The target was nucleoside 2-deoxyribosyltransferase.

Target sequence: MTIIYVAGPMSGIKDFNRPLFNNVAIELSDQGHSVLNPATLPDGLSQGQYMQICLPMVAVAHELVMLPGWEQSEGAYIEFCLAKKSGKTIRELGGRILHQGEGNE

Starting binder: FSEELERLVDEGLRQGIITPRVARFLKKIVRRASNSDQAFKLFVYKLDHDDLSAPDAMTAAMFYATTIREKARELDAERRRRAQ

Structure prediction before any mutation:
């Protein structure tokens, strides 16, 4: 079992990009992974509150999947840097490895 | 700009929210930044290149996102109003 956090831009995108996050989360769950999906969080949270909830999710995840446009999202970029420093595997939605983690599994 | 953010870092250290190592890391950033965008760019650069442990990096990111960034953006907004 692998815990995967889905990271990507949310603010400034139609419907907070929730359809993309949710579809990716469903696909990963169908593959037998446990998915931490920030799109399940309710509306009305400040950006700081979002990060306060989501950064611990990144910390417990084994792997991150980065959605398109993540490079321009402050939140997703911070999550990427933290995950890289924590030795996690990070890949793009299409499967390209951005950072190879240190874990065996 | 820098002075106000340093006070926030010092207060976080006093309250035990961040460690001395995290406080030193954050001070390096806020001392060089003149606005919120520059602070963000410095933060992610330093986070990527500094030798912080993973727990300290998490603490730094949390404090930055919940406290530093919010105050930095307030200060930017105030400056923009004064420049009108």
């Amino acid at each position: 079992m692998t815990i995967i956090y889905v990271a990507g831009p949310m603010s400034g995108i139609k419907d907070f990009n929730r359809p993309l996050f949710n579809n990716v989360a469903i696909e990963l769950s169908d593959q037998g992974h446990s998915v931490l999906n920030p799109a399940t969080l309710p509306d009305g949270l400040s950006q700081g509150q979002y990060m306060q909830i989501c950064l611990p999710m990144v910390a417990v995840a084994h792997e991150l999947v980065m959605l398109p446009g993540w490079e321009q999202s402050e939140g997703a970029y911070i999550e990427f840097c933290l995950a890289k420093k924590s030795g996690k595997t990070i890949r793009e939605l299409g499967g390209r490895i951005l950072h190879q983690g240190e874990g065996n599994e | 700009f820098s002075e106000e953010l340093e006070r926030l870092v010092d207060e976080g250290l006093r309250q035990g929210i961040i460690t001395p190592r995290v406080a030193r890391f954050l001070k390096k950033i806020v001392r060089r930044a003149s606005n919120s965008d520059q602070a963000f760019k410095l933060f992610v650069y330093k986070l990527d290149h500094d030798d912080l442990s993973a727990p300290d990096a998490m603490t730094a990111a949390m404090f930055y996102a919940t406290t530093i960034r919010e105050k930095a953006r307030e200060l930017d907004a105030e400056r923009r109003r004064r420049a009108q």

All structures and binding outcomes described here were computed, not measured.

The first variant carried the binder replacements Ala61→Trp, Thr66→Leu and Arg69→Leu. Ala61 had grazed target Leu55 and Ile78, Thr66 had rested on target Gln52, and Arg69 had hydrogen-bonded to target Gln47 and formed a salt bridge with target Glu74. Here the replacements sharply lowered predicted binding. No reliable complex emerged, possibly because tryptophan overfilled the space at 61.

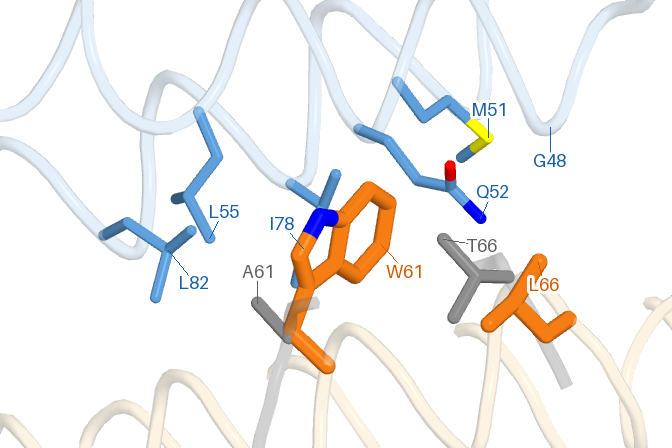
Ala61→Trp and Thr66→Leu near target Gln52, Leu55 and Ile78, with old side chains gray, new ones orange and target residues blue. The close-ups each come from a single predicted structure, whose polar contacts are dashed; the text counts only contacts that most of the models share.

Leu52→Ile, Ala61→Thr and Arg69→Tyr revisited two of those sites and altered a loop residue whose backbone bonded to target Lys85. The predicted call was little change in binding. Ile52 lay against target Lys85 and Thr61 against target Leu55. Tyr69 touched target Gln47 and hydrogen-bonded to target Glu74, perhaps compensating for the salt bridge.

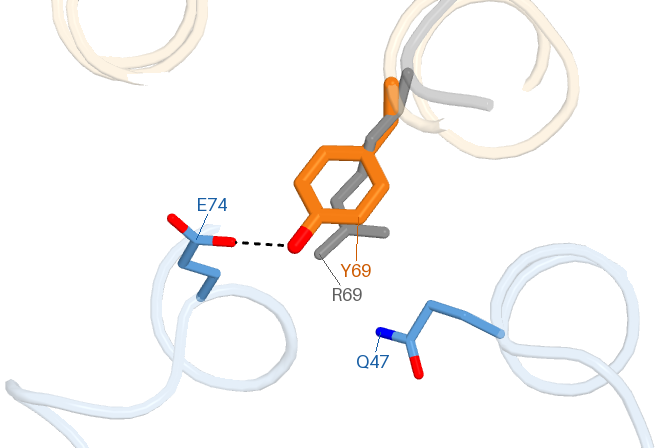
Arg69→Tyr beside target Gln47 and Glu74.

Of the residues changed by Phe1→Met, His49→Arg and Thr66→Ser, only threonine had steadily touched the target, at Gln52. This variant's affinity was estimated to exceed that of the start, and it became the best design so far. Ser66 kept the contact and binder Val44 gained one with target Tyr77, but neither clearly explained the improvement.

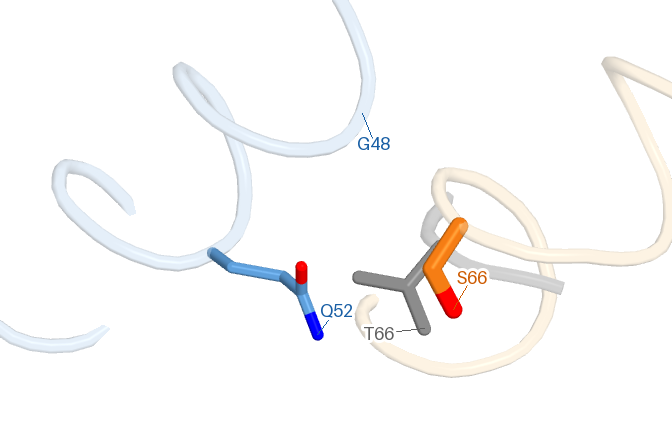
Thr66→Ser beside target Gly48 and Gln52.

Val44→Phe, Arg69→Thr and Glu70→Asn replaced the arginine, a valine lying on target Tyr77 and Cys81, and a glutamate skimming target Ser46. Modelled binding afterward was much weaker. Phe44 met target Glu74, Tyr77 and Ile78, while Thr69 and Asn70 had no steady partners. Bulk at 44 and lost reach at 69 may both have contributed.

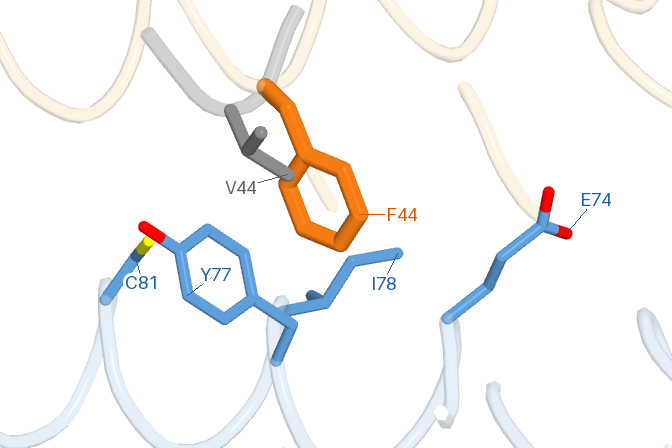
Val44→Phe among target Glu74, Tyr77, Ile78 and Cys81.

Next came Phe40→Arg, Asp48→Gln and Arg69→Leu. Phe40 had covered target Glu74, Tyr77 and Ile78, and Asp48 had paired with target Lys84. The set was predicted to be neutral for binding. Gln48 hydrogen-bonded to target Tyr77, Leu69 touched target Gln47, and Arg40 took over the salt bridge to target Glu74, plausibly balancing the losses.

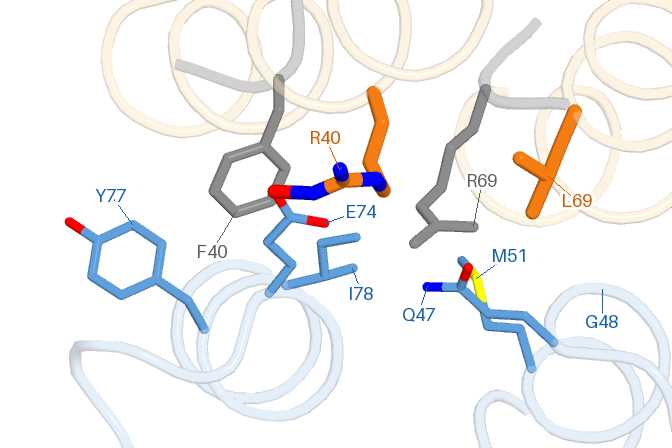
Phe40→Arg and Arg69→Leu near target Gln47, Glu74 and Tyr77.

Val44→Ile and Met62→Glu changed the valine on target Tyr77 and Cys81 and a methionine on target Gln52 and Leu55. Here the pair lowered predicted binding. Ile44 added target Ile78, but Glu62 retained only target Leu55, a nonpolar surface that probably suited a carboxylate poorly.

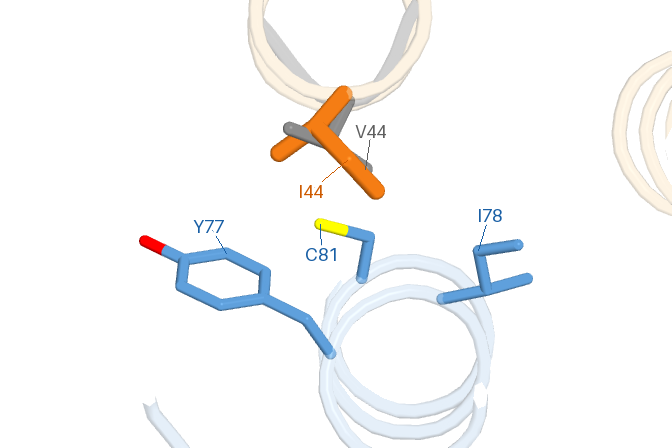
Val44→Ile beside target Tyr77, Ile78 and Cys81.

Val44→Ala shortened the same valine, while Ala57→Met lengthened a residue resting on target Lys85. The prediction was reduced binding. Met57 additionally reached target Leu82, but Ala44 kept only target Tyr77, and binder Leu47 lost a backbone hydrogen bond to target Lys85. The losses apparently outweighed the added packing.

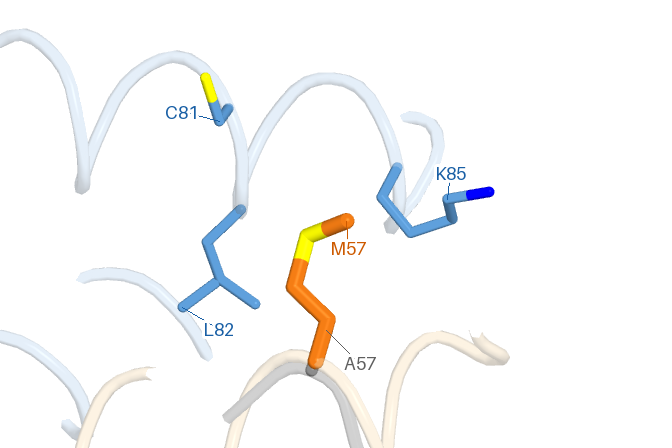
Ala57→Met beside target Cys81, Leu82 and Lys85.

Leu52→Phe, Ala61→Glu and Ala65→Ser followed. Leu52 had brushed target Lys85, Ala61 had grazed target Leu55 and Ile78, and Ala65 had sat on target Met51. Estimated affinity stayed close to that of the best design so far. Glu61 touched target Ile78 and bonded to the backbone of target Leu82, perhaps offsetting packing lost by binder Phe43 and Leu47.

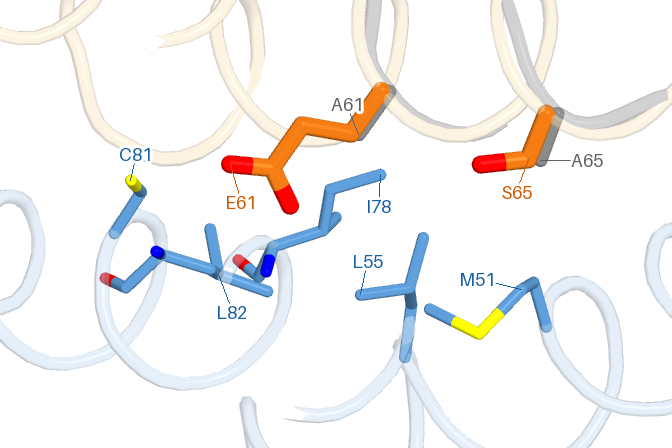
Ala61→Glu and Ala65→Ser near target Met51, Ile78 and Leu82.

Ala61→Tyr and Ala65→Leu enlarged the two alanines facing target Met51, Leu55 and Ile78. Predicted binding after these replacements was far weaker. The binder could not be placed with confidence, suggesting that this face of its fourth helix lay too close to the target for both large side chains.

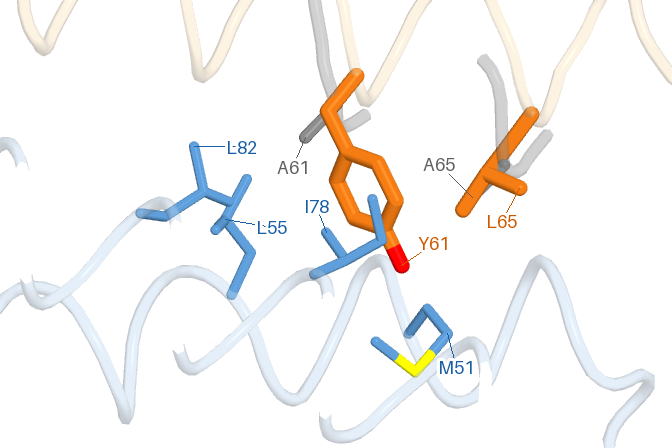
Ala61→Tyr and Ala65→Leu near target Met51, Leu55 and Ile78.

Phe43→Gln and Tyr64→Phe altered two aromatic residues that leaned on target Ile78. The combination was a predicted loser for binding. Gln43 scarcely reached that isoleucine and Phe64 made no steady contact, so poorer hydrophobic cover was a likely cause.

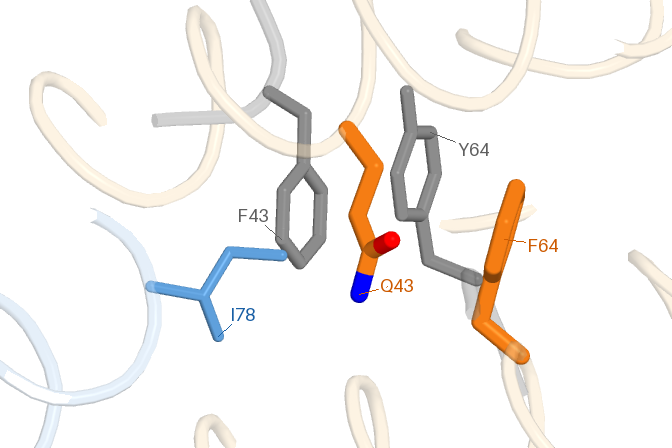
Phe43→Gln and Tyr64→Phe around target Ile78.

Ser66→Lys and Arg69→Gln replaced the serine on target Gln52 and the arginine linking target Gln47 and Glu74. Here the replacements raised predicted binding, and both were carried forward. Lys66 stayed on target Gln52, while Gln69 hydrogen-bonded to target Gln47 and the backbone of target Gly48. Binder Lys41 now paired with target Glu74, and binder Phe40 gained target Gln47 and Met51. The benefit may have come from adding contacts while the target's glutamate still had a positive partner.

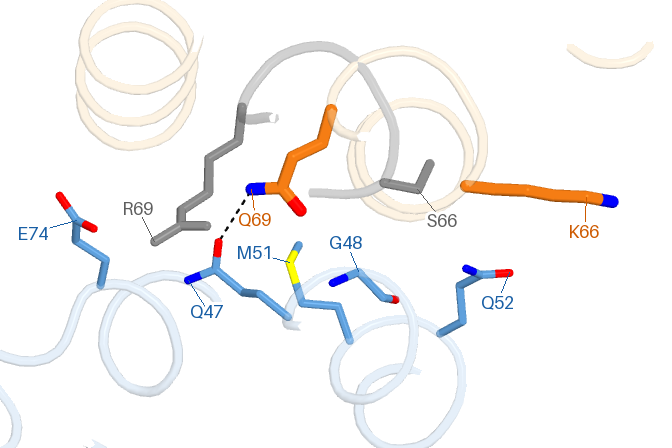
Arg69→Gln and Ser66→Lys near target Gln47, Gly48, Gln52 and Glu74.

Met62→Gln and Ala65→Ser brought in polar groups where methionine had spanned target Gln52, Leu55 and Pro56, and alanine had met target Gly48 and Met51. The computed verdict was reduced binding. Gln62 made a backbone hydrogen bond with target Gln52, but contacts with target Pro56 and Gly48 disappeared, suggesting that the original packing was worth more.

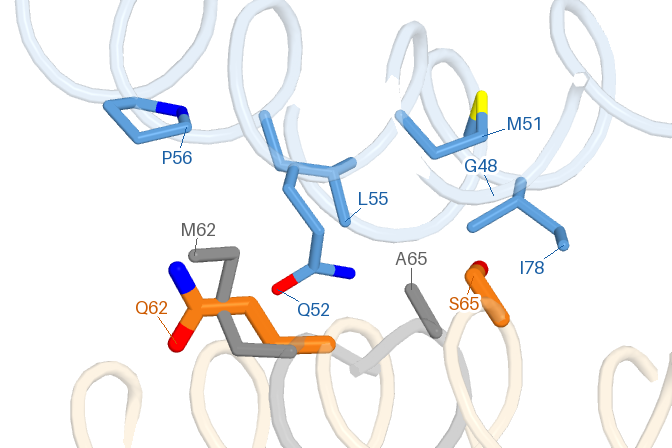
Met62→Gln and Ala65→Ser near target Met51, Gln52, Leu55 and Pro56.

Met62→Leu, Lys66→Thr and Gln69→Asn shortened three side chains lying along the target helix from Gln47 to Pro56. Affinity was estimated to fall far below that of the best design so far. Thr66 still touched target Gln52, but Leu62 kept only target Leu55, and Asn69 lacked glutamine's hydrogen bonds. Similar chemistry seemed insufficient without the same reach.

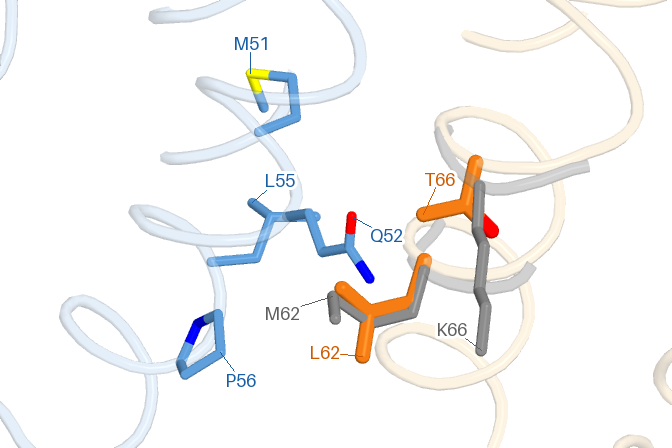
Met62→Leu and Lys66→Thr near target Gln52, Leu55 and Pro56.

Phe43→Ser and Ala61→Leu removed a ring from target Ile78 and enlarged an alanine loosely facing target Met51, Leu55 and Leu82. Modelled binding afterward was weaker. Leu61 settled on target Leu55 and Ile78, but Ser43 hardly reached the latter, and salt bridges to target Glu74 and Lys84 vanished. The leucine apparently could not repay these losses.

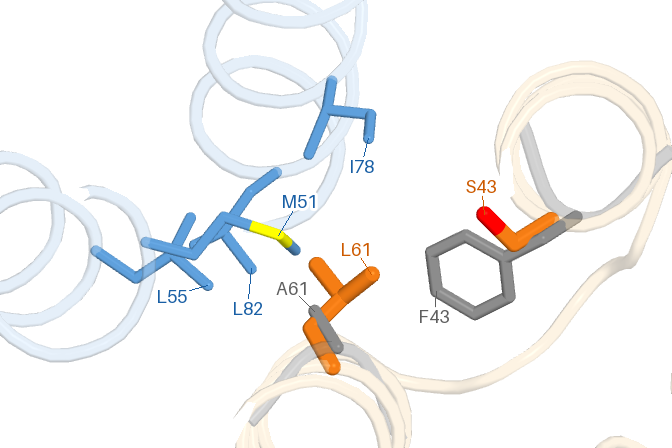
Ala61→Leu and Phe43→Ser near target Leu55, Ile78 and Leu82.

Another variant combined Asp48→Leu, Asp50→Met and Met58→Ala. Asp48 had engaged target Tyr77, Cys81 and Lys84, Asp50 had made a backbone hydrogen bond to target Lys85, and Met58 had covered target Leu55, Ala59 and Leu82. The set was a heavy loser for predicted binding. No dependable pose was found, perhaps because polar anchors and hydrophobic packing were removed together.

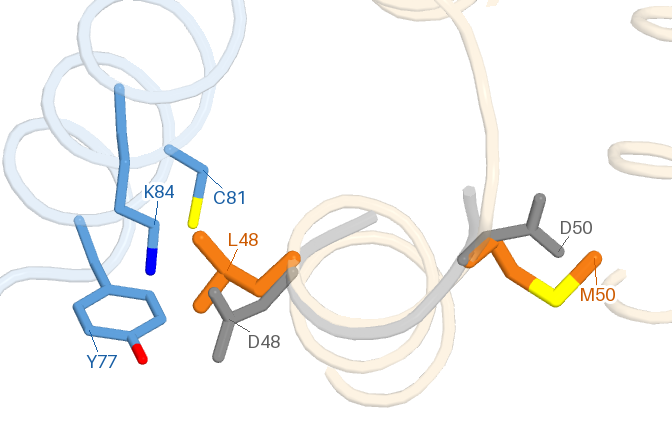
Asp48→Leu and Asp50→Met, laid onto the earlier design's pose, near target Tyr77, Cys81 and Lys84.

Val44→Ala, Met62→Arg and Lys66→Ser changed the valine now on target Tyr77 and Ile78 and the two residues sharing target Gln52. Here the replacements greatly lowered predicted binding. Arg62 and Ser66 both hydrogen-bonded to that glutamine, but position 62 lost target Pro56 and position 44 lost target Ile78. The new bonds, competing with water, probably repaid little of the lost packing.

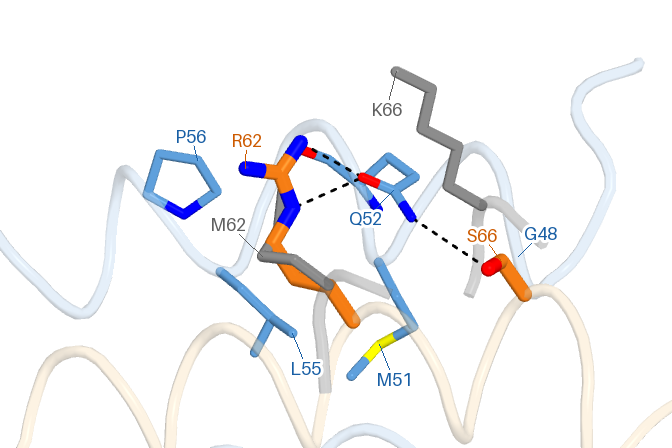
Met62→Arg and Lys66→Ser near target Gln52, Leu55 and Pro56.

Phe40→Asn, Val44→Phe and Lys66→Trp altered the same valine and lysine, along with a ring that had spanned target Gln47, Met51, Glu74 and Ile78. The predicted call was severely reduced binding. With no trustworthy complex, lost packing at 40 and crowding at 44 or 66 remained only possible causes.

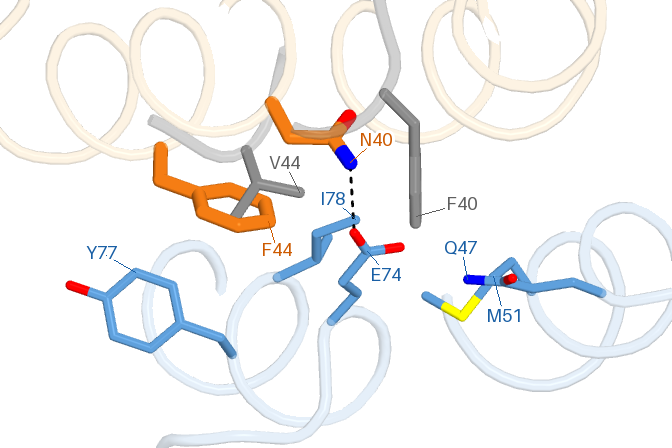
Val44→Phe and Phe40→Asn near target Met51, Glu74, Tyr77 and Ile78.

Val44→Ala, Met58→Trp and Arg73→Asn replaced the valine on target Tyr77 and Ile78, the methionine on target Leu55, Ala59 and Leu82, and an arginine bonded to target Gln47. Affinity was estimated to be higher than that of the best design so far, and all three were kept. Ala44 touched target Glu74 and Ile78, while Asn73 had no steady partner. Trp58 retained methionine's contacts, added target Val58 and hydrogen-bonded to target Ser86. Its broad ring and NH donor offered a plausible explanation, although no variant isolated it.

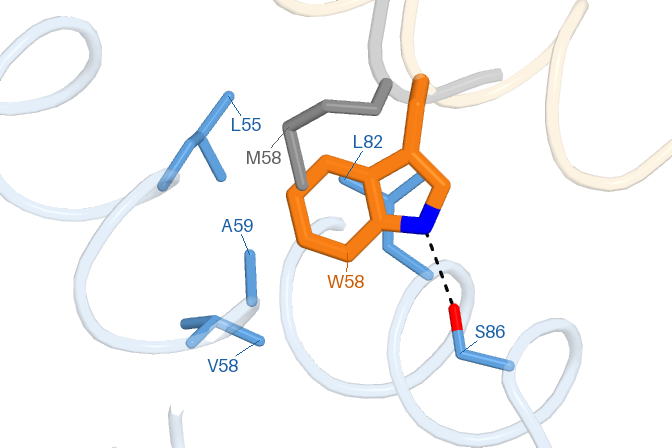
Met58→Trp among target Leu55, Val58, Ala59, Leu82 and Ser86.

This last variant was the best overall, with predicted binding far better than at the start. It differed from the starting binder by Phe1→Met, Val44→Ala, His49→Arg, Met58→Trp, Thr66→Lys, Arg69→Gln and Arg73→Asn.

Final binder: MSEELERLVDEGLRQGIITPRVARFLKKIVRRASNSDQAFKLFAYKLDRDDLSAPDAWTAAMFYAKTIQEKANELDAERRRRAQ

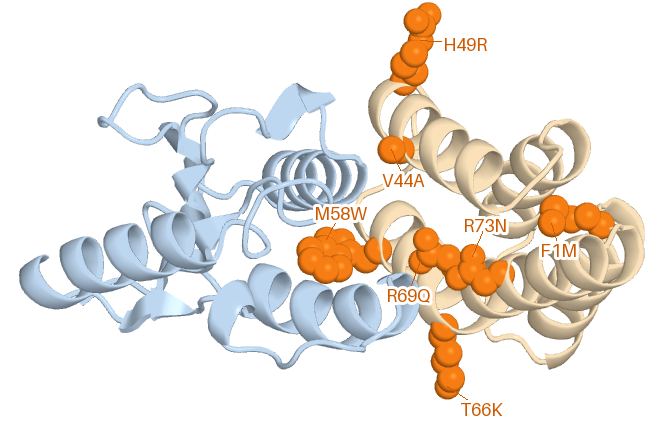
The final complex, with the target pale blue, the binder pale orange and side chains that differ from the start as orange spheres.

Although replacements always came in groups, the predictions favored a hydrophobic face on the binder's third and fourth helices, laid over target Met51, Leu55, Ile78 and Leu82. It was built from binder Phe40, Phe43, Leu47, a large aromatic at 58 and a flexible methionine at 62. Around it, they favored binder Asp48 against target Tyr77 and Lys84, Lys66 on target Gln52, and a residue at 69 long enough to reach target Gln47, preferably glutamine.

Small side chains suited binder positions 44, 61 and 65, though alanine at 44 appeared in both gains and losses, and threonine or glutamate was tolerated at 61. The predictions disfavored variants with aromatic rings at 44 or 61, polar residues at 43, short polar residues at 69, or any of the tested substitutes for Met62.